# A nanobody against an Actinomycetota adenylate kinase

The target was adenylate kinase from Actinomycetota: MRIIILGAPGAGKGTQAQMLCEKFGIPQISTGAIFRENVAAGTELGKLAQGYIDEGRFVPDEITDALVRDRLHQDDTQDGFLLDGYPRTLAQVASLDEILLEQGHVVDIVLELVTDKDELVQRLLKRAEIEGRADDTADVISHRMDVYAEQTKPLSRVYEQRGILARVDGMGTVDEVQERLLEAIRSR

The starting design was a 124-residue nanobody: QVKLEESGGGSVQTGGSLRLTCAASGRLDNIIMIGWFRQAPGKEREFVSGILWIVGRTGYADSVKGRFTISRDNAKNTVDLQMNSLKPEDTAIYYCAALSRRNLLQLNKKEPYWGQGTQVTVSS

Predicted structure:
Amino acid sequence: MRIIILGAPGAGKGTQAQMLCEKFGIPQISTGAIFRENVAAGTELGKLAQGYIDEGRFVPDEITDALVRDRLHQDDTQDGFLLDGYPRTLAQVASLDEILLEQGHVVDIVLELVTDKDELVQRLLKRAEIEGRADDTADVISHRMDVYAEQTKPLSRVYEQRGILARVDGMGTVDEVQERLLEAIRSR
Amino acid sequence: QVKLEESGGGSVQTGGSLRLTCAASGRLDNIIMIGWFRQAPGKEREFVSGILWIVGRTGYADSVKGRFTISRDNAKNTVDLQMNSLKPEDTAIYYCAALSRRNLLQLNKKEPYWGQGTQVTVSS
Repeated sequence: MRIIILGAPGAGKGTQAQMLCEKFGIPQISTGAIFRENVAAGTELGKLAQGYIDEGRFVPDEITDALVRDRLHQDDTQDGFLLDGYPRTLAQVASLDEILLEQGHVVDIVLELVTDKDELVQRLLKRAEIEGRADDTADVISHRMDVYAEQTKPLSRVYEQRGILARVDGMGTVDEVQERLLEAIRSR
Repeated sequence: QVKLEESGGGSVQTGGSLRLTCAASGRLDNIIMIGWFRQAPGKEREFVSGILWIVGRTGYADSVKGRFTISRDNAKNTVDLQMNSLKPEDTAIYYCAALSRRNLLQLNKKEPYWGQGTQVTVSS
């Protein structure tokens, strides 16, 4: 089973993703983890990506797509995976389609955690206070959420048009949200 | 349920061309992809080419890129595979397959609908 999970920062996406991956016996794949693994292994793609980051630049889509392609050709992903943090653009949606189709695979479901912006801002402010992040103000956090929403909106629409998007209420306890995610998967 | 019927197989010499057609009928509303797989004697079935049903995006295995072209006719619900520059290693039974969503709680498996297959033979 091949899953994409979408959710705003602070939505509890990582916890939910981990629980799903444990239940289905599939790897959780994030672009951050892929990058760190390639840098640690000294791969050519890891070196290229690190070069952009060292210069304070965004990693180009072609490097990110190549890292994802390499990861998805590994044996442990052949029976499924959960993608977290990729795709993030329409160009990456198209690249993911191509990567999977080269192996005769498709995305089975996209899970979008729907959350209340005001509640997430308060959660992230409290977390920043606990972790001592003085630079994380309500305005900074709110802006990050607005940027996330604008970037995700076209992705959600594309996956909805394909009939593979499930919007799930992400508010409540961990167990309540997990059961809603499982029900969304079962109803497909 | 989905029914798939292949046609267009046959024998050609190296460098020749063939066009395979897959006619899809039945309940197509949950189909994610229609594509082609092939199985040579003594080998496992392998992916050849596919098309995402709603979006129309196409994909190809590395071994056939640049030689094969997949296309779809929405009005007829057919998927064609144009095979050019054929080689002896392309000799196989070619199967049309339709991939649909399944209940994931049963075994986390996805099983396509399969056609009966059509033989393609490429001689030296």

Numbering is sequential along each chain, with no antibody scheme. Structures were predicted and binding outcomes computed from them, so nothing here was measured.

In the starting model, CDR1 residues I32 and M33 lay against the target's loop residue V106. CDR2 faced the target's helical residues A94, D97, L101 and R162, while framework F47 covered target L101 through G104. CDR3 reached the target's M1 and its C-terminal I185, R186 and R188. Salt bridges joined binder R57, K65 and K110 to target D97, E102 and D108, respectively.

A script chose the mutations, making each variant from the best design so far, the incumbent.

## CDR2 and CDR3 across the site

The first variant was L52N+N103I. Binder L52 rested on target D97, L101 and V106, while N103 only grazed target R186 and R188. Judged against the incumbent, the pair conferred greatly diminished predicted binding. No reliable pose emerged. A polar amide probably suited the hydrophobic L101 and V106 poorly, though N103I may have contributed.

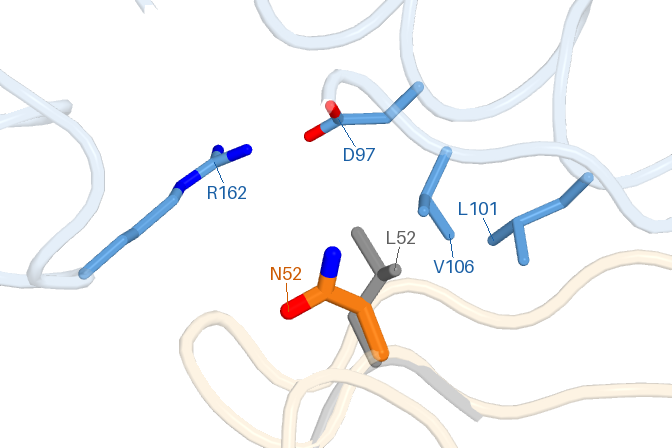
L52N overlaid on the earlier pose near target D97, L101, V106 and R162, with the old side chain gray, the new one orange and target residues blue. Dashes in these pictures mark polar contacts in a single prediction; some don't hold up in repeat predictions, and the text doesn't count them.

L52D+R102N changed the same leucine and a binder arginine that brushed target R188. This variant's predicted engagement with the target faded sharply, leaving its placement uncertain. Aspartate would put negative charge beside target D97 and against nonpolar side chains, a plausible cost that could not be separated from R102N.

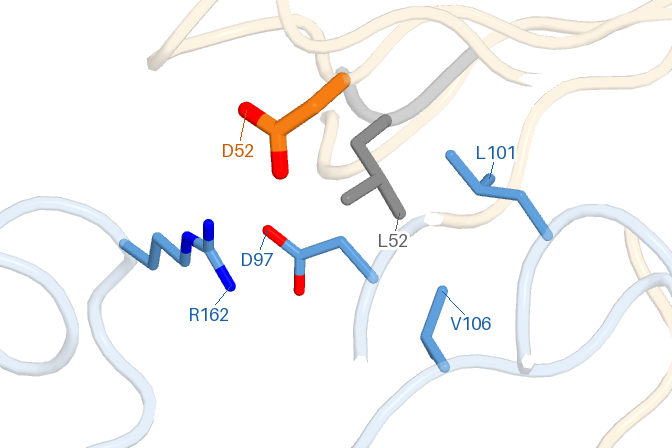
L52D beside target D97, L101, V106 and R162.

I54L+R101K altered binder I54, which touched target R162, and binder R101, which lay against the similarly charged target R188. The binder bearing both was predicted to underperform the incumbent by a wide margin. It had no dependable pose, and the contacts did not explain why such conservative changes cost so much.

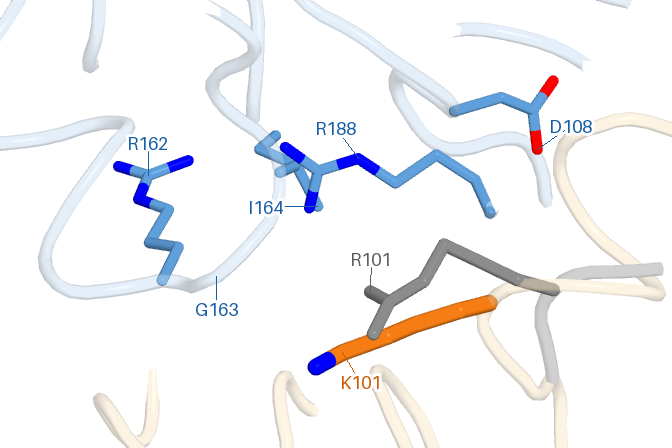
R101K overlaid on the earlier pose near target D108, R162, G163, I164 and R188.

In G50P+L104T, binder G50 had no consistent partner, whereas binder L104 contacted target M1 and I185. Following these mutations, the target was expected to be bound far worse than by the incumbent. The complex could not be modelled convincingly. Proline may have strained CDR2, or threonine may have offered too little hydrophobic surface.

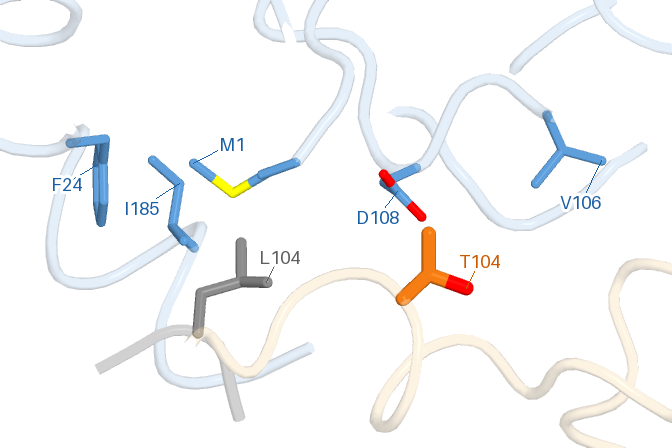
L104T overlaid on the earlier pose near target M1, F24, V106, D108 and I185.

L52R+R101K revisited the binder leucine on target D97, L101 and V106 and the binder arginine beside target R188. Against the incumbent, it lost heavily on predicted affinity and found no trustworthy pose. Arginine could in principle pair with D97, but every polar replacement of L52 had fared badly. That suggested a hydrophobic requirement, although each came with a second mutation.

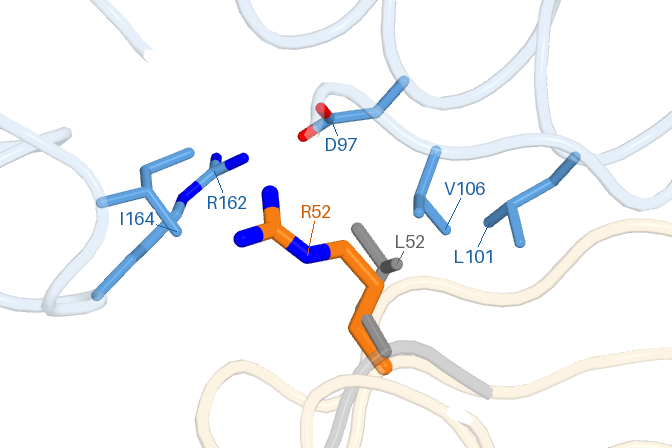
L52R overlaid on the earlier pose near target D97, L101, V106, R162 and I164.

## Around the target's D97, R162 and R188

V55D alone replaced a binder valine that leaned on target R162. Judged against the incumbent, it conferred much weaker predicted binding, with no settled pose. A salt bridge to R162 was conceivable, but the cost of desolvating aspartate, or repulsion from target D97, may have dominated.

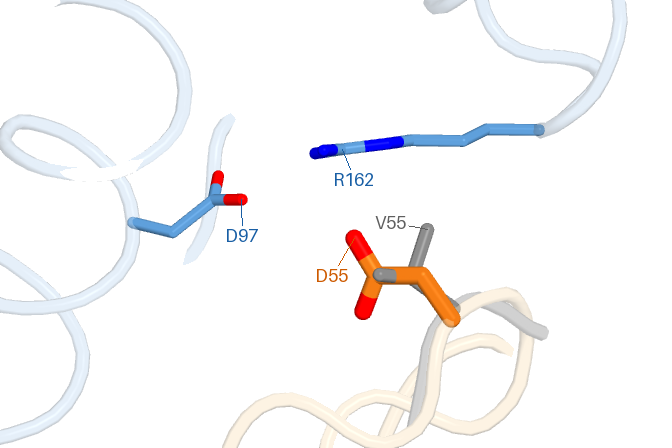
V55D overlaid on the earlier pose near target D97 and R162.

R57E reversed the charge of a binder residue that touched target A94 and formed a salt bridge with D97, despite sitting near target R162. The variant's computed engagement fell steeply, and its position on the target became uncertain. Turning attraction to D97 into repulsion likely outweighed any benefit near R162.

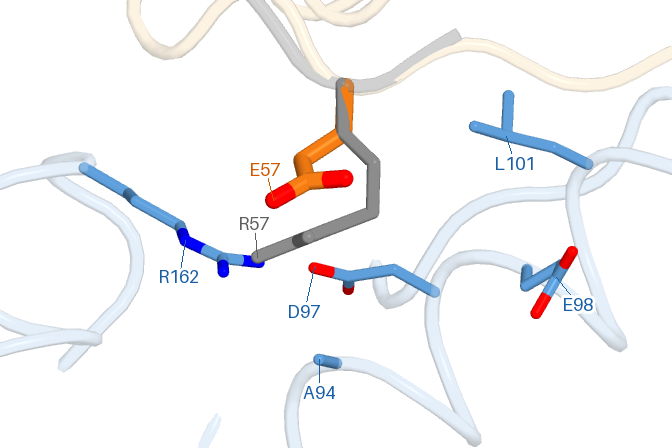
R57E overlaid on the earlier pose near target A94, D97, E98, L101 and R162.

V55D+R101T changed the binder's contacts with target R162 and R188, respectively. This binder was predicted to fall far short of the incumbent, again without a credible pose. V55D had done as much alone, so little could be inferred about threonine beyond its failure to compensate.

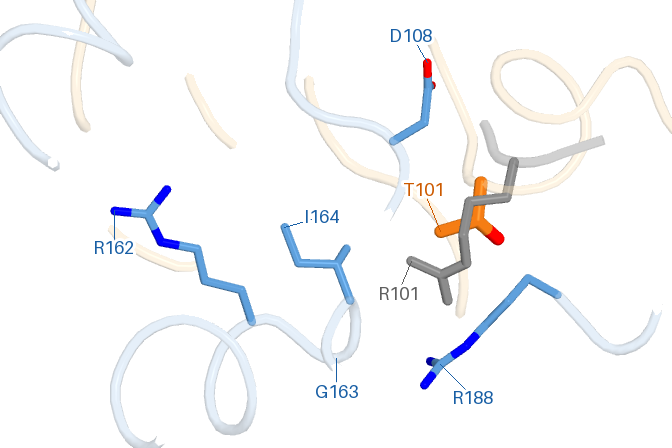
R101T overlaid on the earlier pose near target D108, R162, G163, I164 and R188.

## The target's V106 and I164 loops

I54F+L99R replaced binder I54, against target R162, and binder L99, against target V106. Following these mutations, the target was expected to be bound better, and the variant became the incumbent. F54 touched target Q161 and R162. R99 kept the V106 contact and added a salt bridge to target D108, though it neared the positive target R2. Binder R101 gained target G163, while binder L104 left M1. Arginine's nonpolar stem and charged tip plausibly suited V106 and D108 together, but neither mutation was tested alone.

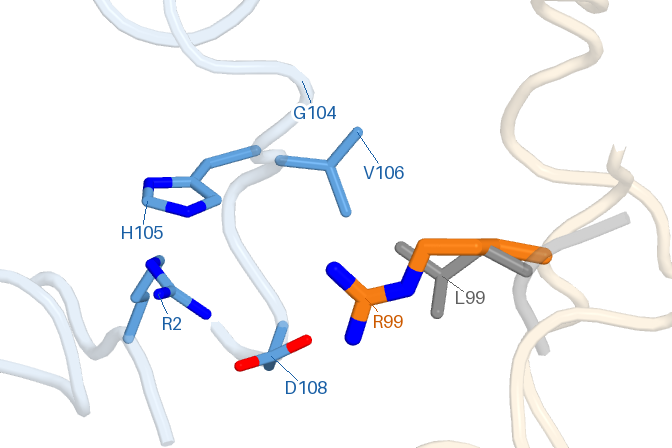
L99R beside target R2, G104, H105, V106 and D108.

Next came R101E+Q106R. Binder R101 now hydrogen-bonded to the backbone of target R162 and lay along G163 and I164, while binder Q106 skimmed target R188. Against the incumbent, the variant lost badly on modelled affinity, and no reliable complex emerged. Glutamate may have been unwelcome near backbone carbonyls, or the new arginine may have repelled R188.

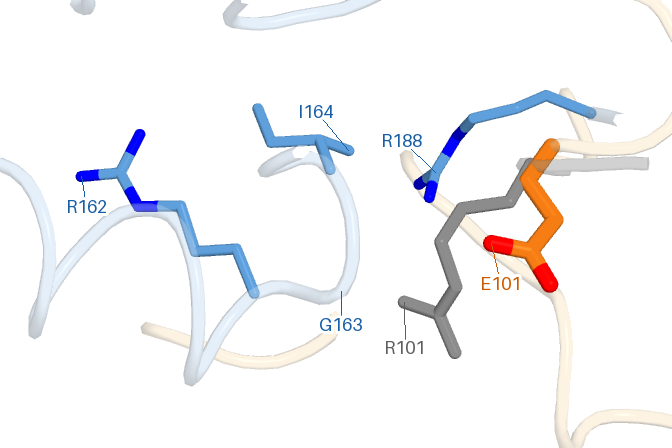
R101E beside target R162, G163, I164 and R188.

I32L+N108G changed binder I32, on target V106, and binder N108, which had no lasting contact. Judged against the incumbent, the pair conferred improved predicted binding and was carried forward. L32 reached both V106 and target I164, while G108 stayed out of contact. Binder M33 gained target G104 and binder L107 gained target D108, but V55 left R162. Leucine's different branching may have helped it span the two hydrophobic residues, though glycine could also have relaxed CDR3.

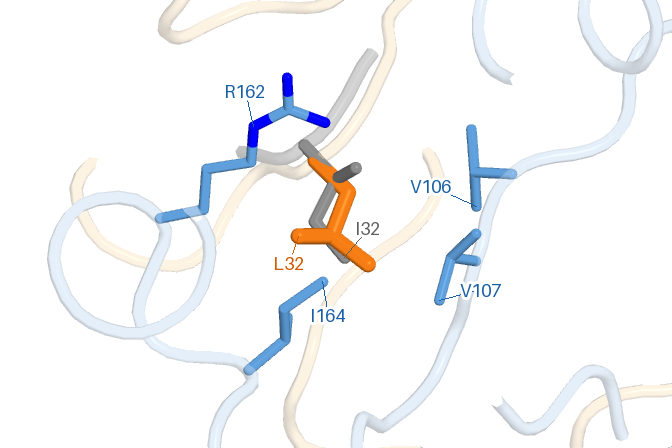
I32L beside target V106, V107, R162 and I164.

R101S alone shortened the binder arginine that hydrogen-bonded to the target's R162 backbone and lay over G163 and I164. The variant's predicted engagement intensified, making it the incumbent. Serine only brushed target G163, I164 and R188, so the contacts did not explain the gain. Removing bulk and positive charge from between target arginines may have eased the fit.

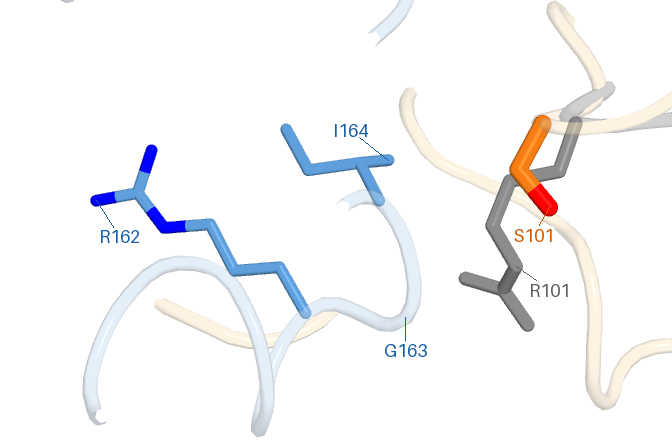
R101S beside target R162, G163 and I164.

## The target's C terminus and helical face

In the incumbent, binder N103 shared a backbone hydrogen bond with target R188, and binder L105 nestled against target F24, I185 and R186. The binder bearing N103S+L105H underperformed the incumbent in the prediction. S103 had no stable contact, and H105 hydrogen-bonded to the R188 backbone instead of covering the leucine's patch. Binder L104 lost target I109 and its backbone bond to R188. Binder K110 gained contact with target D108, but R99 lost its salt bridge there. Either mutation could have shifted CDR3.

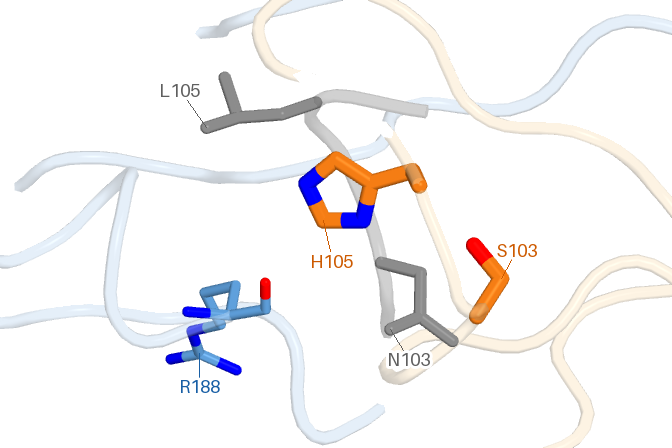
N103S+L105H near target R188, with the old binder overlaid on the new pose.

F54W+S101D altered two light contacts, binder F54 with target R162 and binder S101 with target G163, I164 and R188. Following these mutations, the target was expected to be bound much worse, and no convincing pose was found. Tryptophan may have been too bulky. Alternatively, as R101E had hinted, the position might disfavor an acid.

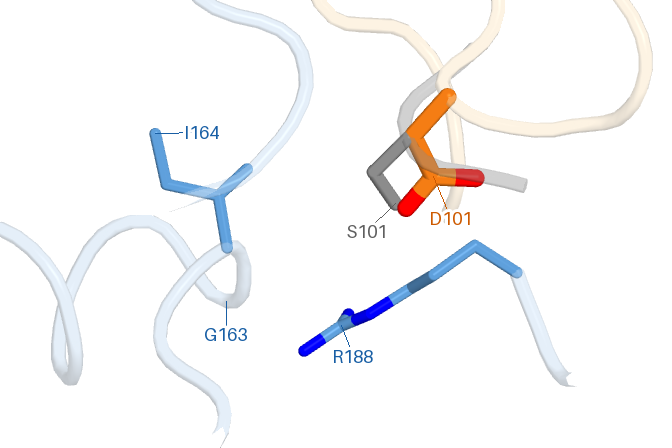
S101D beside target G163, I164 and R188.

R57Q neutralized the binder arginine that lay across target A94, D97 and L101 and paired with D97's charge. Against the incumbent, it lost on predicted affinity. Glutamine only skimmed those residues and target E98. Binder R99 traded its D108 salt bridge for a hydrogen bond to the target's G104 backbone, and L105 left target F24. Together with R57E, this suggested that positive charge facing D97 helped seat the whole binder.

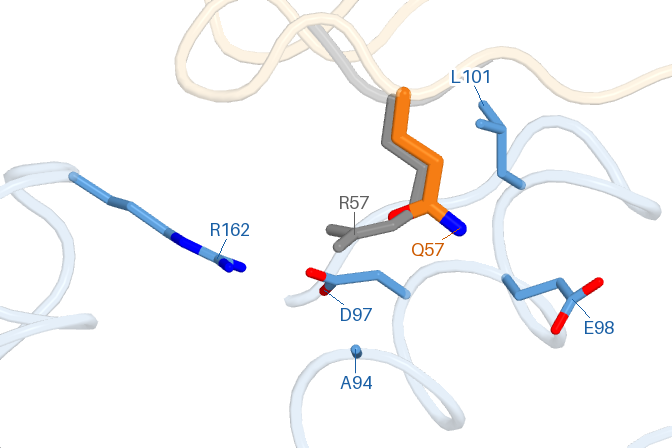
R57Q beside target A94, D97, E98, L101 and R162.

L104Y enlarged a binder leucine that fitted among target D108, I109, I185 and R188 and shared a backbone hydrogen bond with R188. Judged against the incumbent, it conferred diminished predicted binding. Tyrosine touched only target M1. Binder R99 again left D108 for the target's G104 backbone, and L105 lost target F24. The ring was probably too large for the leucine's niche and displaced the loop.

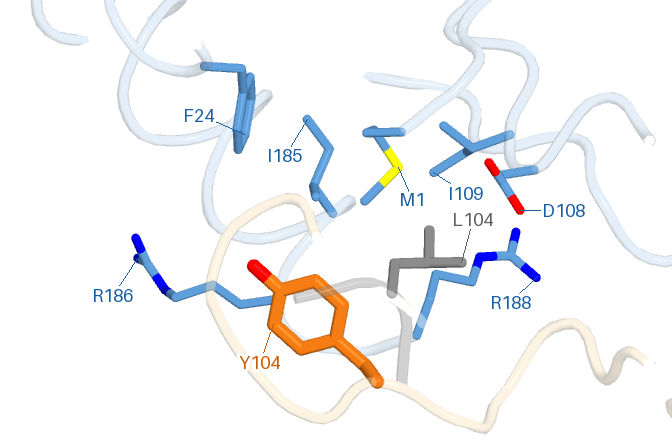
L104Y beside target M1, F24, D108, I109, I185, R186 and R188.

N103E replaced the binder asparagine whose backbone bonded to that of target R188. The variant's computed engagement faded. Despite the nearby arginine, E103 held no steady contact, while binder L104 lost target I109 and L105 lost target F24 and I185. Because the lost bond ran between backbones, asparagine probably helped indirectly, by supporting the loop's shape.

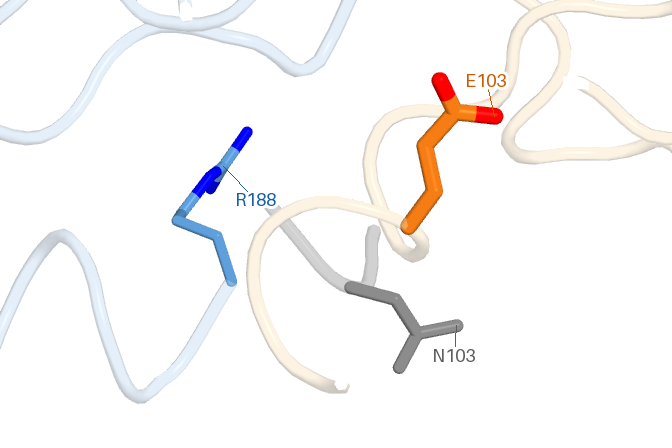
N103E near target R188.

## The interface as a whole

The best design carried I32L+I54F+L99R+R101S+N108G: QVKLEESGGGSVQTGGSLRLTCAASGRLDNILMIGWFRQAPGKEREFVSGILWFVGRTGYADSVKGRFTISRDNAKNTVDLQMNSLKPEDTAIYYCAARSSRNLLQLGKKEPYWGQGTQVTVSS

It was predicted to bind far better than the start, with a confidently modelled interface.

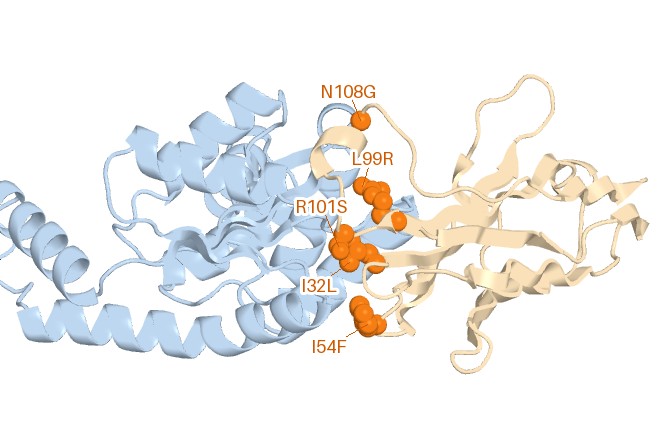
The final complex, with the target pale blue, the binder pale orange and side chains differing from the start as orange spheres.

The predictions favored hydrophobic cover over the target's L101, V106 and I164, supplied by binder L32, M33, F47 and L52. They also favored arginines facing its acids, R57 at D97 and R99 at D108, although R99 was never tested alone.

At the target's C terminus, the models preferred leucines at binder positions 104 and 105, against target I109, I185 and F24. Asparagine at 103 appeared to support the backbone pairing with target R188. At binder position 101, small, neutral serine was preferred to arginine.

The clearest things to avoid, from single mutations, were acids at binder positions 55, 57 and 103, neutral glutamine at 57 and tyrosine at 104. Paired mutations also cautioned against polar residues at 52, 104 and 105 and acids at 101. Despite the target's arginines at this site, no variant that added an acid improved predicted binding.